# Shaping a nanobody against an archaeal CBS domain protein

The target is a CBS domain-containing protein from Archaea: MRVKELMSADIVTVPSGATMKGAAGQMLHNGVGSVIVMNDGTPAGIITEMDALRVGYGTNRPFENVPVWKVMSRPLVTIEPSKTIQTAIGRMEKQGVKKLPVVSGFDLVGMLTMSDIVRNHGELLTEARNLESGHGSRDPDEWRGNDD

The starting binder is a nanobody, numbered sequentially along its chain: QVQLVESGGGVVQTGDSLMLSCTVSGHPVSSRNIGWFRQTPRKQREFVAAILGGDGLEIYGNSVKGRFTVSRDNAKNMVYLRMNSLKPEDTAVYFCAVASYPGGVVASAESYGYWGQGTQVTVSS

Computed backbone of the complex, before any changes:
Amino acid sequence: MRVKELMSADIVTVPSGATMKGAAGQMLHNGVGSVIVMNDGTPAGIITEMDALRVGYGTNRPFENVPVWKVMSRPLVTIEPSKTIQTAIGRMEKQGVKKLPVVSGFDLVGMLTMSDIVRNHGELLTEARNLESGHGSRDPDEWRGNDD
Amino acid sequence: QVQLVESGGGVVQTGDSLMLSCTVSGHPVSSRNIGWFRQTPRKQREFVAAILGGDGLEIYGNSVKGRFTVSRDNAKNMVYLRMNSLKPEDTAVYFCAVASYPGGVVASAESYGYWGQGTQVTVSS
């Protein structure tokens, strides 16, 4: 399974001159947990909901007064669409990130998250169980991890 | 000077297939990213699919992945959108577009500077 098969093409961005108010607004309006900070057409960093929480808790400043470039994670860790999911997981672990922007040449083509990978594993397991159990059987299983 | 003309729209039934064509003038179709977008009256323009310049990587919106296929014919300078298993929710005006510059977000309408006039697709129940 390759990155291009699991990635979402739906990418939300803000310009490098934006504030955390702009970044948070984009996350809320689009229902996404992260935004990519762009500098002249180039992805420069990423801001997550956790970053917004850290800013709100740690600074007591209005988001309007906090520029995204002070908050964003850099350097931006990316992955190519032709790479395997195993390679993506390894890169996430090595770099300590849960989200990878997907780039092909100069193009930002998608976003891959650890949540997407986990969800797809759950769907594969559910499909295998449905085939094993025969017709009509429905198991409400999600991705299980290790817990019952 | 870049012109795009969509064709192949029409009225079809749920479950049908339809192929849209986009004729591109002024640029080789293999040199730039070409995208398909769709719009209904009450919603903003939605990304459908794109084919990247050069190697022809295909990118699909989540709502059409597995049902739609984008392709191109470099000799005819055309891009196609084959739409299978059509649903009433696919009813929209479909536009093809050429990217303004290398780079940017492939699924964002802002990355595209040249647009066709659009072709209507209507999917009846």
């Amino acid at each position: 399974m390759r990155v291009k098969e699991l990635m979402s093409a739906d990418i939300v961005t803000v310009p490098s001159g934006a504030t955390m108010k702009g970044a948070a607004g984009q996350m809320l309006h689009n229902g996404v947990g992260s935004v990519i900070v762009m500098n002249d057409g180039t992805p420069a960093g990423i801001i997550t909901e956790m970053d917004a929480l850290r800013v709100g808790y740690g600074t007591n400043r209005p988001f309007e007064n906090v520029p995204v470039w002070k908050v964003m994670s850099r350097p931006l860790v990316t992955i190519e669409p032709s790479k395997t999911i195993q390679t993506a997981i390894g890169r996430m672990e090595k770099q300590g990130v849960k989200k990878l922007p997907v780039v092909s040449g100069f193009d930002l083509v998608g976003m891959l998250t650890m949540s997407d990978i986990v969800r797809n594993h759950g769907e594969l397991l559910t499909e295998a169980r449905n085939l094993e159990s025969g017709h009509g059987s429905r198991d409400p299983d999600e991705w299980r991890g290790n817990d019952d | 000077q870049v012109q795009l003309v969509e064709s192949g729209g029409g009225v079809v039934q749920t479950g049908d297939s339809l192929m849209l064509s986009c004729t591109v003038s002024g640029h080789p179709v293999s040199s730039r990213n070409i995208g398909w977008f769709r719009q209904t009256p009450r919603k903003q323009r939605e990304f459908v699919a794109a084919i990247l310049g050069g190697d022809g990587l295909e990118i699909y919106g989540n709502s059409v992945k597995g049902r739609f296929t984008v392709s191109r014919d470099n000799a005819k300078n055309m891009v196609y959108l084959r739409m299978n298993s059509l649903k009433p929710e696919d009813t929209a005006v479909y536009f093809c577009a050429v990217a303004s510059y290398p780079g940017g977000v492939v699924a964002s309408a802002e990355s595209y500077g040249y647009w066709g006039q659009g072709t209507q697709v209507t999917v009846s129940s």

The binder's CDR3 lies along a target strand, where G104 and V106 form backbone hydrogen bonds with target L108. Binder V105 rests against target I11 and L108, and A107 against target A9. From CDR2, L57 and I59 meet target P81 and V109, respectively.

All structures and binding effects here are computed, and none has been tested experimentally. Each variant is built from, and compared with, the best design so far, called the incumbent.

## Variant 1

Once G becomes F at position 104 and V becomes S at position 106, the binder is predicted to grip far more loosely. Both original residues bond to the backbone of target L108, and the variant finds no reliable placement. Crowding by phenylalanine or loss of valine's packing could be responsible.

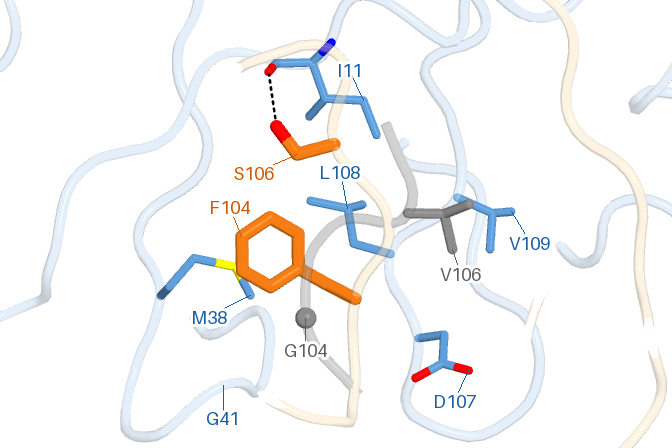
G104F and V106S near target D107, L108 and V109, with old side chains gray, new ones orange and target residues blue. Here and below, any dashes link polar atoms that lie close in one sampled model; the text goes by what most predictions agree on, which may be fewer bonds.

## Variant 2

Against the incumbent, P to L at position 102 leaves predicted binding about unchanged. Proline only grazes target F106 and D107. Leucine settles against that F106, but the added hydrophobic contact brings no evident benefit.

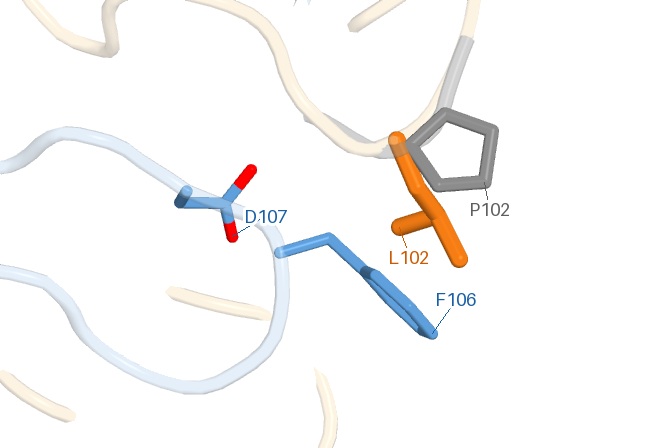
P102L beside target F106 and D107.

## Variant 3

Together, L to I at position 52 and A to Y at position 107 push predicted binding sharply downward. Binder L52 only skims the target, while A107 sits against target A9. No dependable pose emerges. Tyrosine may be too large for alanine's place, though neither mutation is tested alone.

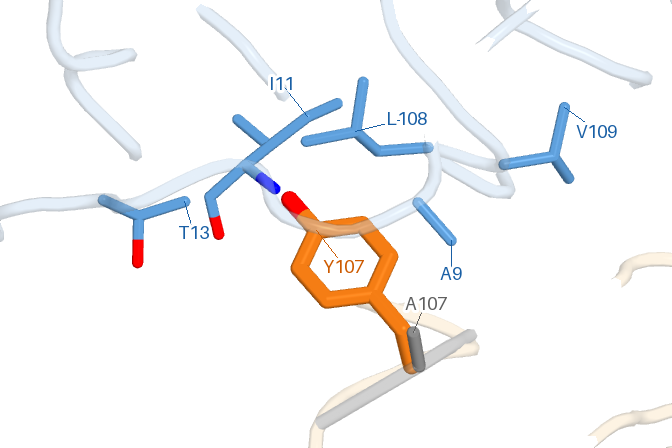
A107Y near target A9, I11 and V109.

## Variant 4

With G to A at position 103, the binder is expected to hold about as tightly as before. Glycine's backbone hydrogen bond to target D107 gives way to light contact with target F106 and D107, so that bond appears dispensable here.

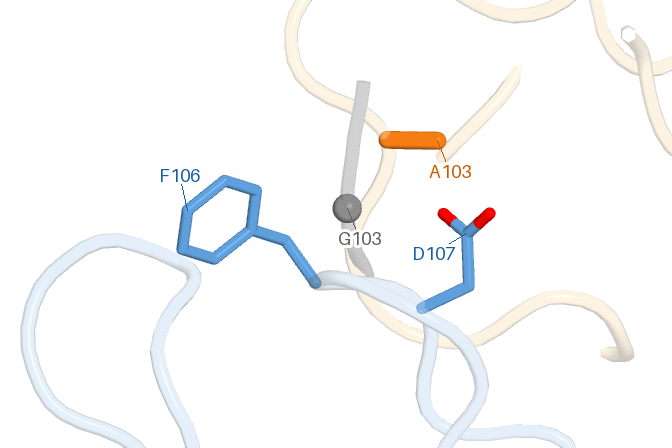
G103A beside target F106 and D107.

## Variant 5

Changing A to S at position 107 is predicted to leave the binder no better or worse. Serine keeps the packing on target A9 and adds a hydrogen bond to its backbone, perhaps only repaying the cost of taking a hydroxyl out of water.

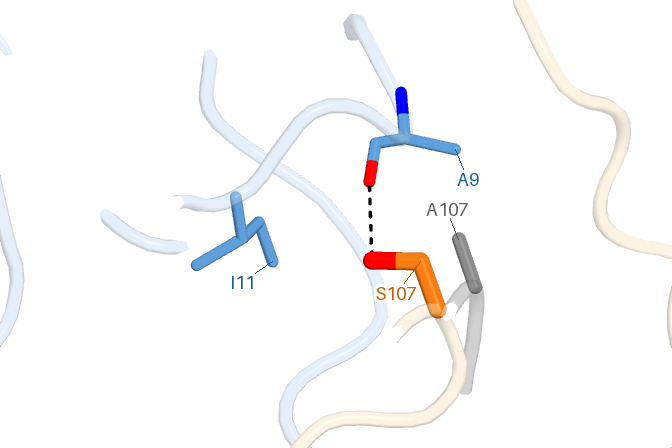
A107S near target A9 and I11.

## Variant 6

Basically, P to M at position 102 moves predicted binding nowhere. Proline brushes target F106 and D107, and methionine brushes only the latter. As with leucine, the position seems to contribute little.

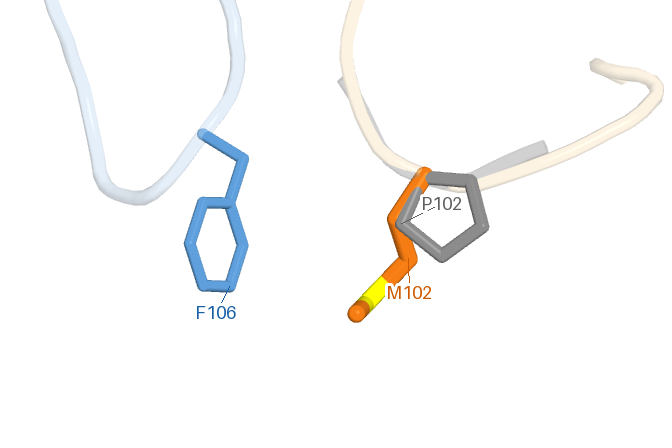
P102M beside target F106.

## Variant 7

Once G becomes I at position 103, the modeled grip loosens. Isoleucine leans on target F106, and the backbone bond to target D107 disappears. Alanine loses that bond harmlessly, so the likelier problem is a bulky, branched side chain in this part of the loop.

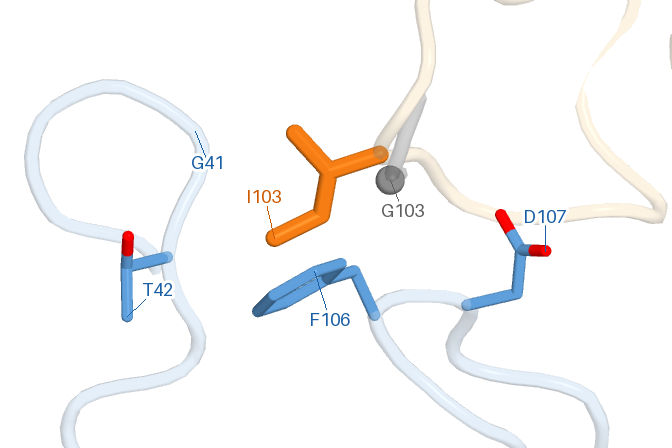
G103I near target G41, F106 and D107.

## Variant 8

Against the incumbent, D to S at position 55 is predicted to make a better binder. Neither residue keeps a steady hold on the target, so contacts do not explain the gain. Removing a negative charge from CDR2 might help indirectly. This variant becomes the incumbent.

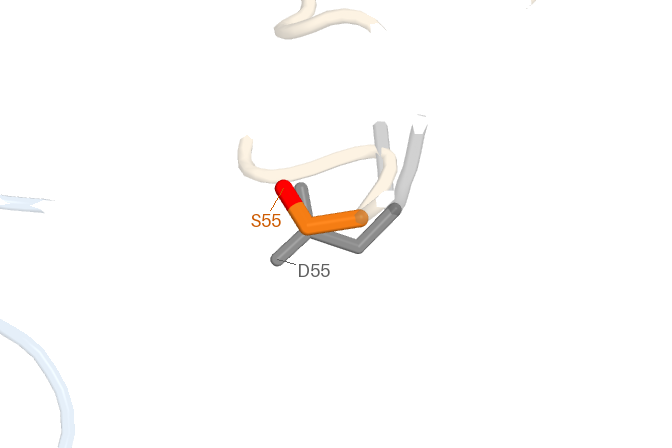
D55S, with no target residue close enough to draw.

## Variant 9

Combining V to E at position 105 with V to Y at position 106 drives predicted binding steeply down. Binder V105 nestles among target I11, M38 and L108, and V106 lies against target D107 and V109. The variant has no convincing pose, plausibly because a charge enters a hydrophobic patch, a large ring crowds the strand, or both.

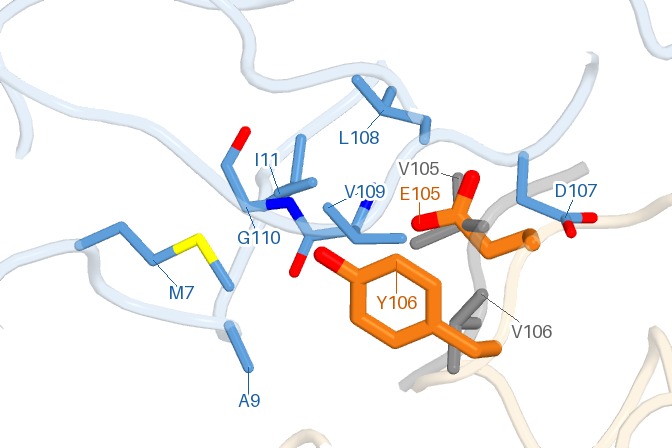
V105E and V106Y laid onto the earlier design's pose, near target I11, D107, L108 and V109.

## Variant 10

With I to T at position 59, the binder is predicted to grip far more loosely. Threonine contacts target A9 instead of V109. Binder L52 and L57 take up contact with that valine, while binder K65 loses a hydrogen bond to the backbone of target K4. The smaller, polar residue seems a poor substitute for isoleucine's hydrophobic fit.

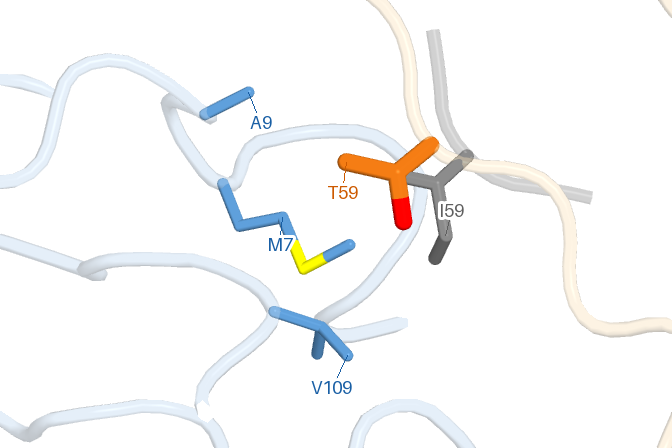
I59T near target M7, A9 and V109.

## Variant 11

Changing V to L at position 105 is predicted to leave a poorer binder. Leucine keeps target I11 and L108 but loses M38, and binder G104 gains a backbone bond with target F106. This patch apparently selects for shape as well as hydrophobicity.

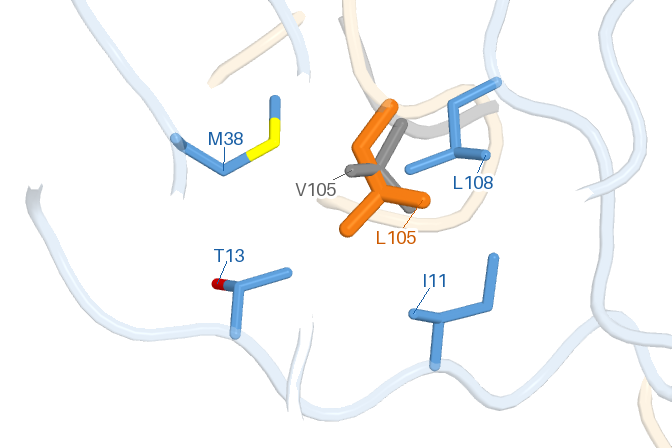
V105L among target I11, M38 and L108.

## Variant 12

Basically, I to W at position 59 sends predicted binding far downward. Isoleucine's contact with target V109 is replaced by no trustworthy pose at all. Taken with threonine, this suggests the site wants a medium-sized hydrophobic residue.

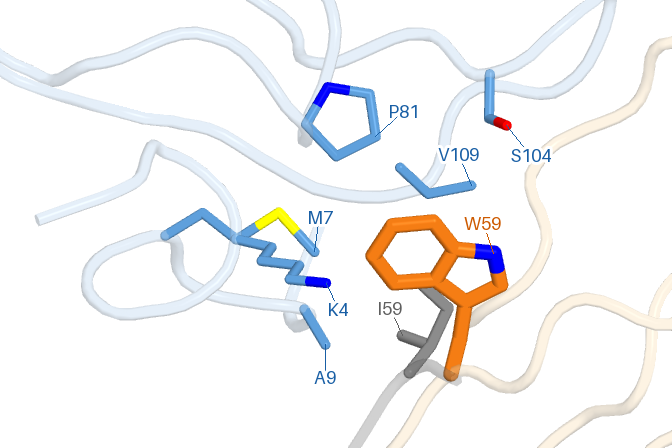
I59W near target M7, P81 and V109.

## Variant 13

Once G becomes L at position 103 and A becomes S at position 107, the expected grip weakens. Leucine trades the backbone bond to target D107 for contact with target F106, as isoleucine does. Serine swaps packing on target A9 for a bond to its backbone, and binder K65 lets go of target K4. Either mutation could contribute.

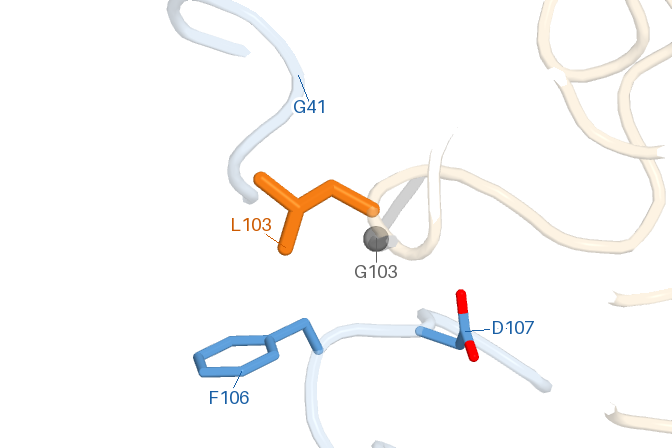
G103L near target G41, F106 and D107.

## Variant 14

Against the incumbent, L to Y at position 57 is predicted to leave a much poorer binder. Tyrosine retains leucine's contact with target P81 and also reaches target K4. The contacts alone do not explain the drop, though a rigid ring may fit less comfortably.

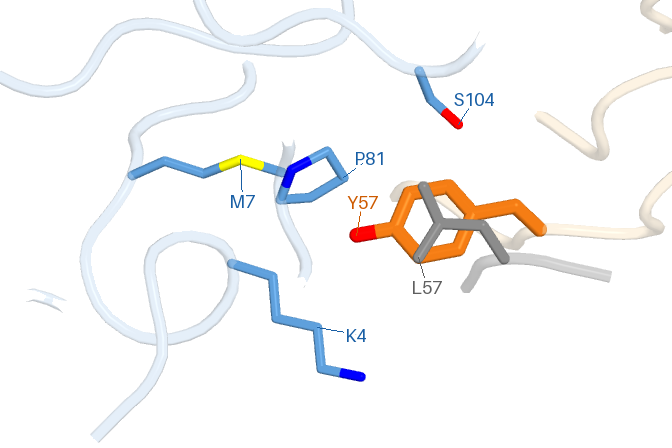
L57Y near target K4 and P81.

## Variant 15

On its own, A to S at position 107 pushes the incumbent's predicted binding downward. Serine bonds to the backbone of target A9 but no longer packs against it. Binder N62 gains a hydrogen bond to target D10, while binder K65 loses its bond to target K4. The same mutation is neutral before position 55 changes, so its effect may depend on the background.

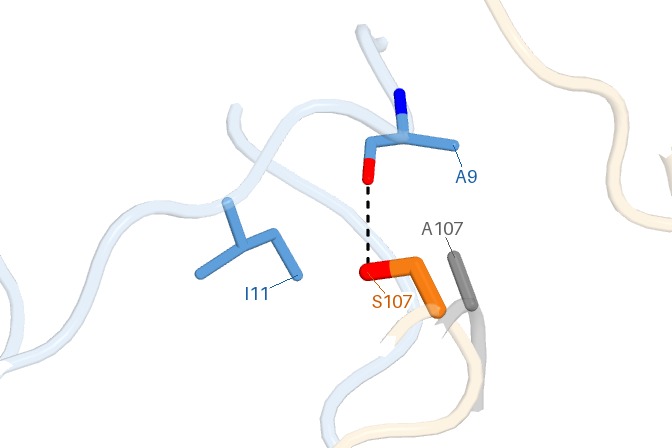
A107S beside target A9 and I11.

## Variant 16

With Y to R at position 101, the binder is predicted to grip more tightly. Tyrosine has no lasting target contact, whereas arginine just reaches target D40 and G41. Attraction between its positive charge and the aspartate is a plausible reason. This variant becomes the incumbent.

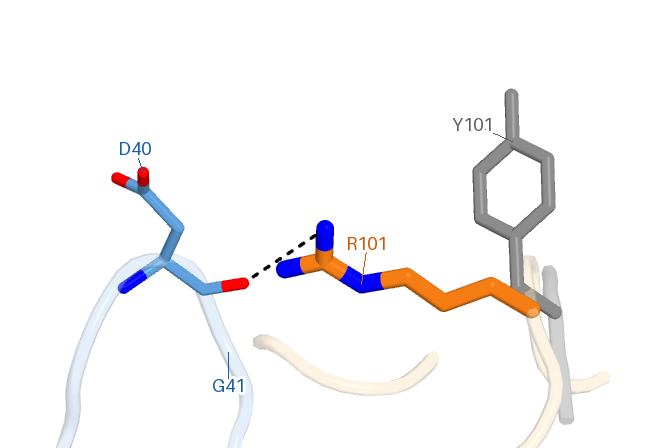
Y101R near target D40 and G41.

## Variant 17

Pairing R to G at position 101 with V to A at position 105 is predicted to leave a far poorer binder. The mutations remove the charge near target D40 and shrink the side chain lying on target I11 and L108. The pose becomes uncertain, and their separate effects are unknown.

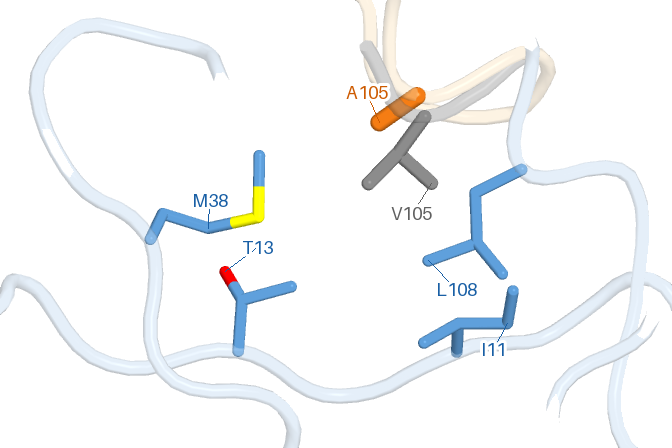
V105A laid onto the earlier design's pose, near target I11, M38 and L108.

## Variant 18

Together, I to T at position 34 and S to T at position 111 push predicted binding upward. Neither position, in CDR1 and CDR3 respectively, steadily contacts the target before or after. Binder G104 gains a backbone bond with target G41, hinting at a subtle loop adjustment that cannot be credited to either mutation alone. Both are kept.

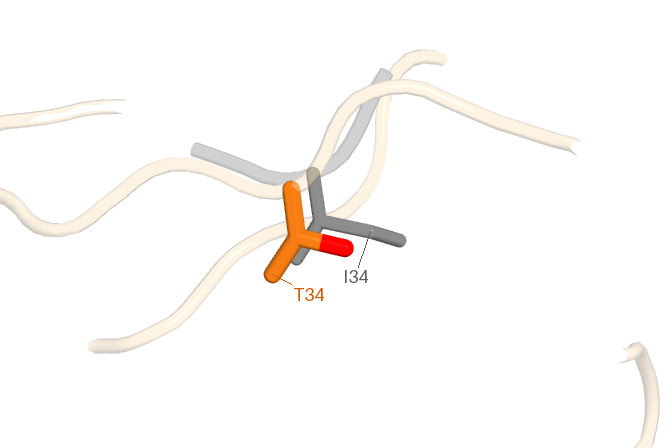
I34T, with no target residue close enough to draw.

## The resulting design

The best design overall is variant 18: QVQLVESGGGVVQTGDSLMLSCTVSGHPVSSRNTGWFRQTPRKQREFVAAILGGSGLEIYGNSVKGRFTVSRDNAKNMVYLRMNSLKPEDTAVYFCAVASRPGGVVASAETYGYWGQGTQVTVSS

It carries T34, S55, R101 and T111, and is predicted to bind far better than the start. In its confidently modeled interface, the original CDR3 contacts persist and binder R101 forms a salt bridge with target D40.

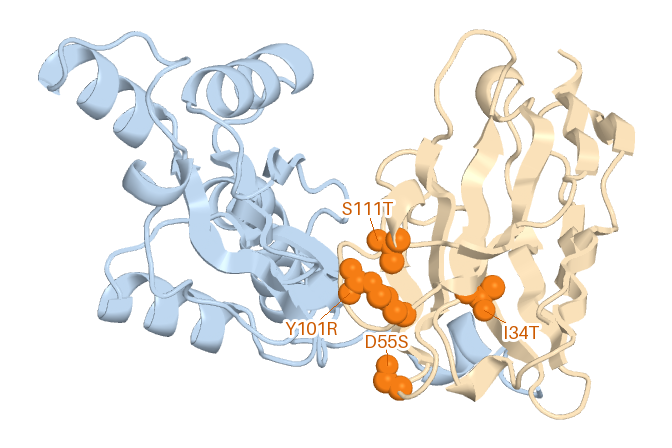
The final complex, with the target pale blue, the binder pale orange and side chains that differ from the start as orange spheres.

## What this target wants

The predictions favor a CDR3 whose backbone pairs with target L108 through binder G104 and V106. Around it, they favor a small residue at binder position 103, valine at 105 against target I11 and L108, alanine at 107 against target A9, and arginine at 101 facing target D40.

In CDR2, they favor medium-sized aliphatic side chains, L57 and I59, over target P81 and V109. Binder N33 and K65 supply hydrogen bonds to target D107 and the backbone of target E5 and M7, and binder F47 rests on target A9, though none of these is varied.

The models disfavor aromatic rings at binder positions 57 and 59, threonine at 59, bulk at 103, and leucine at 105. Position 102 tolerates the substitutions tried. An added contact does not guarantee a predicted gain, and positions outside the interface deserve attention, as S55 and the T34 and T111 pair show.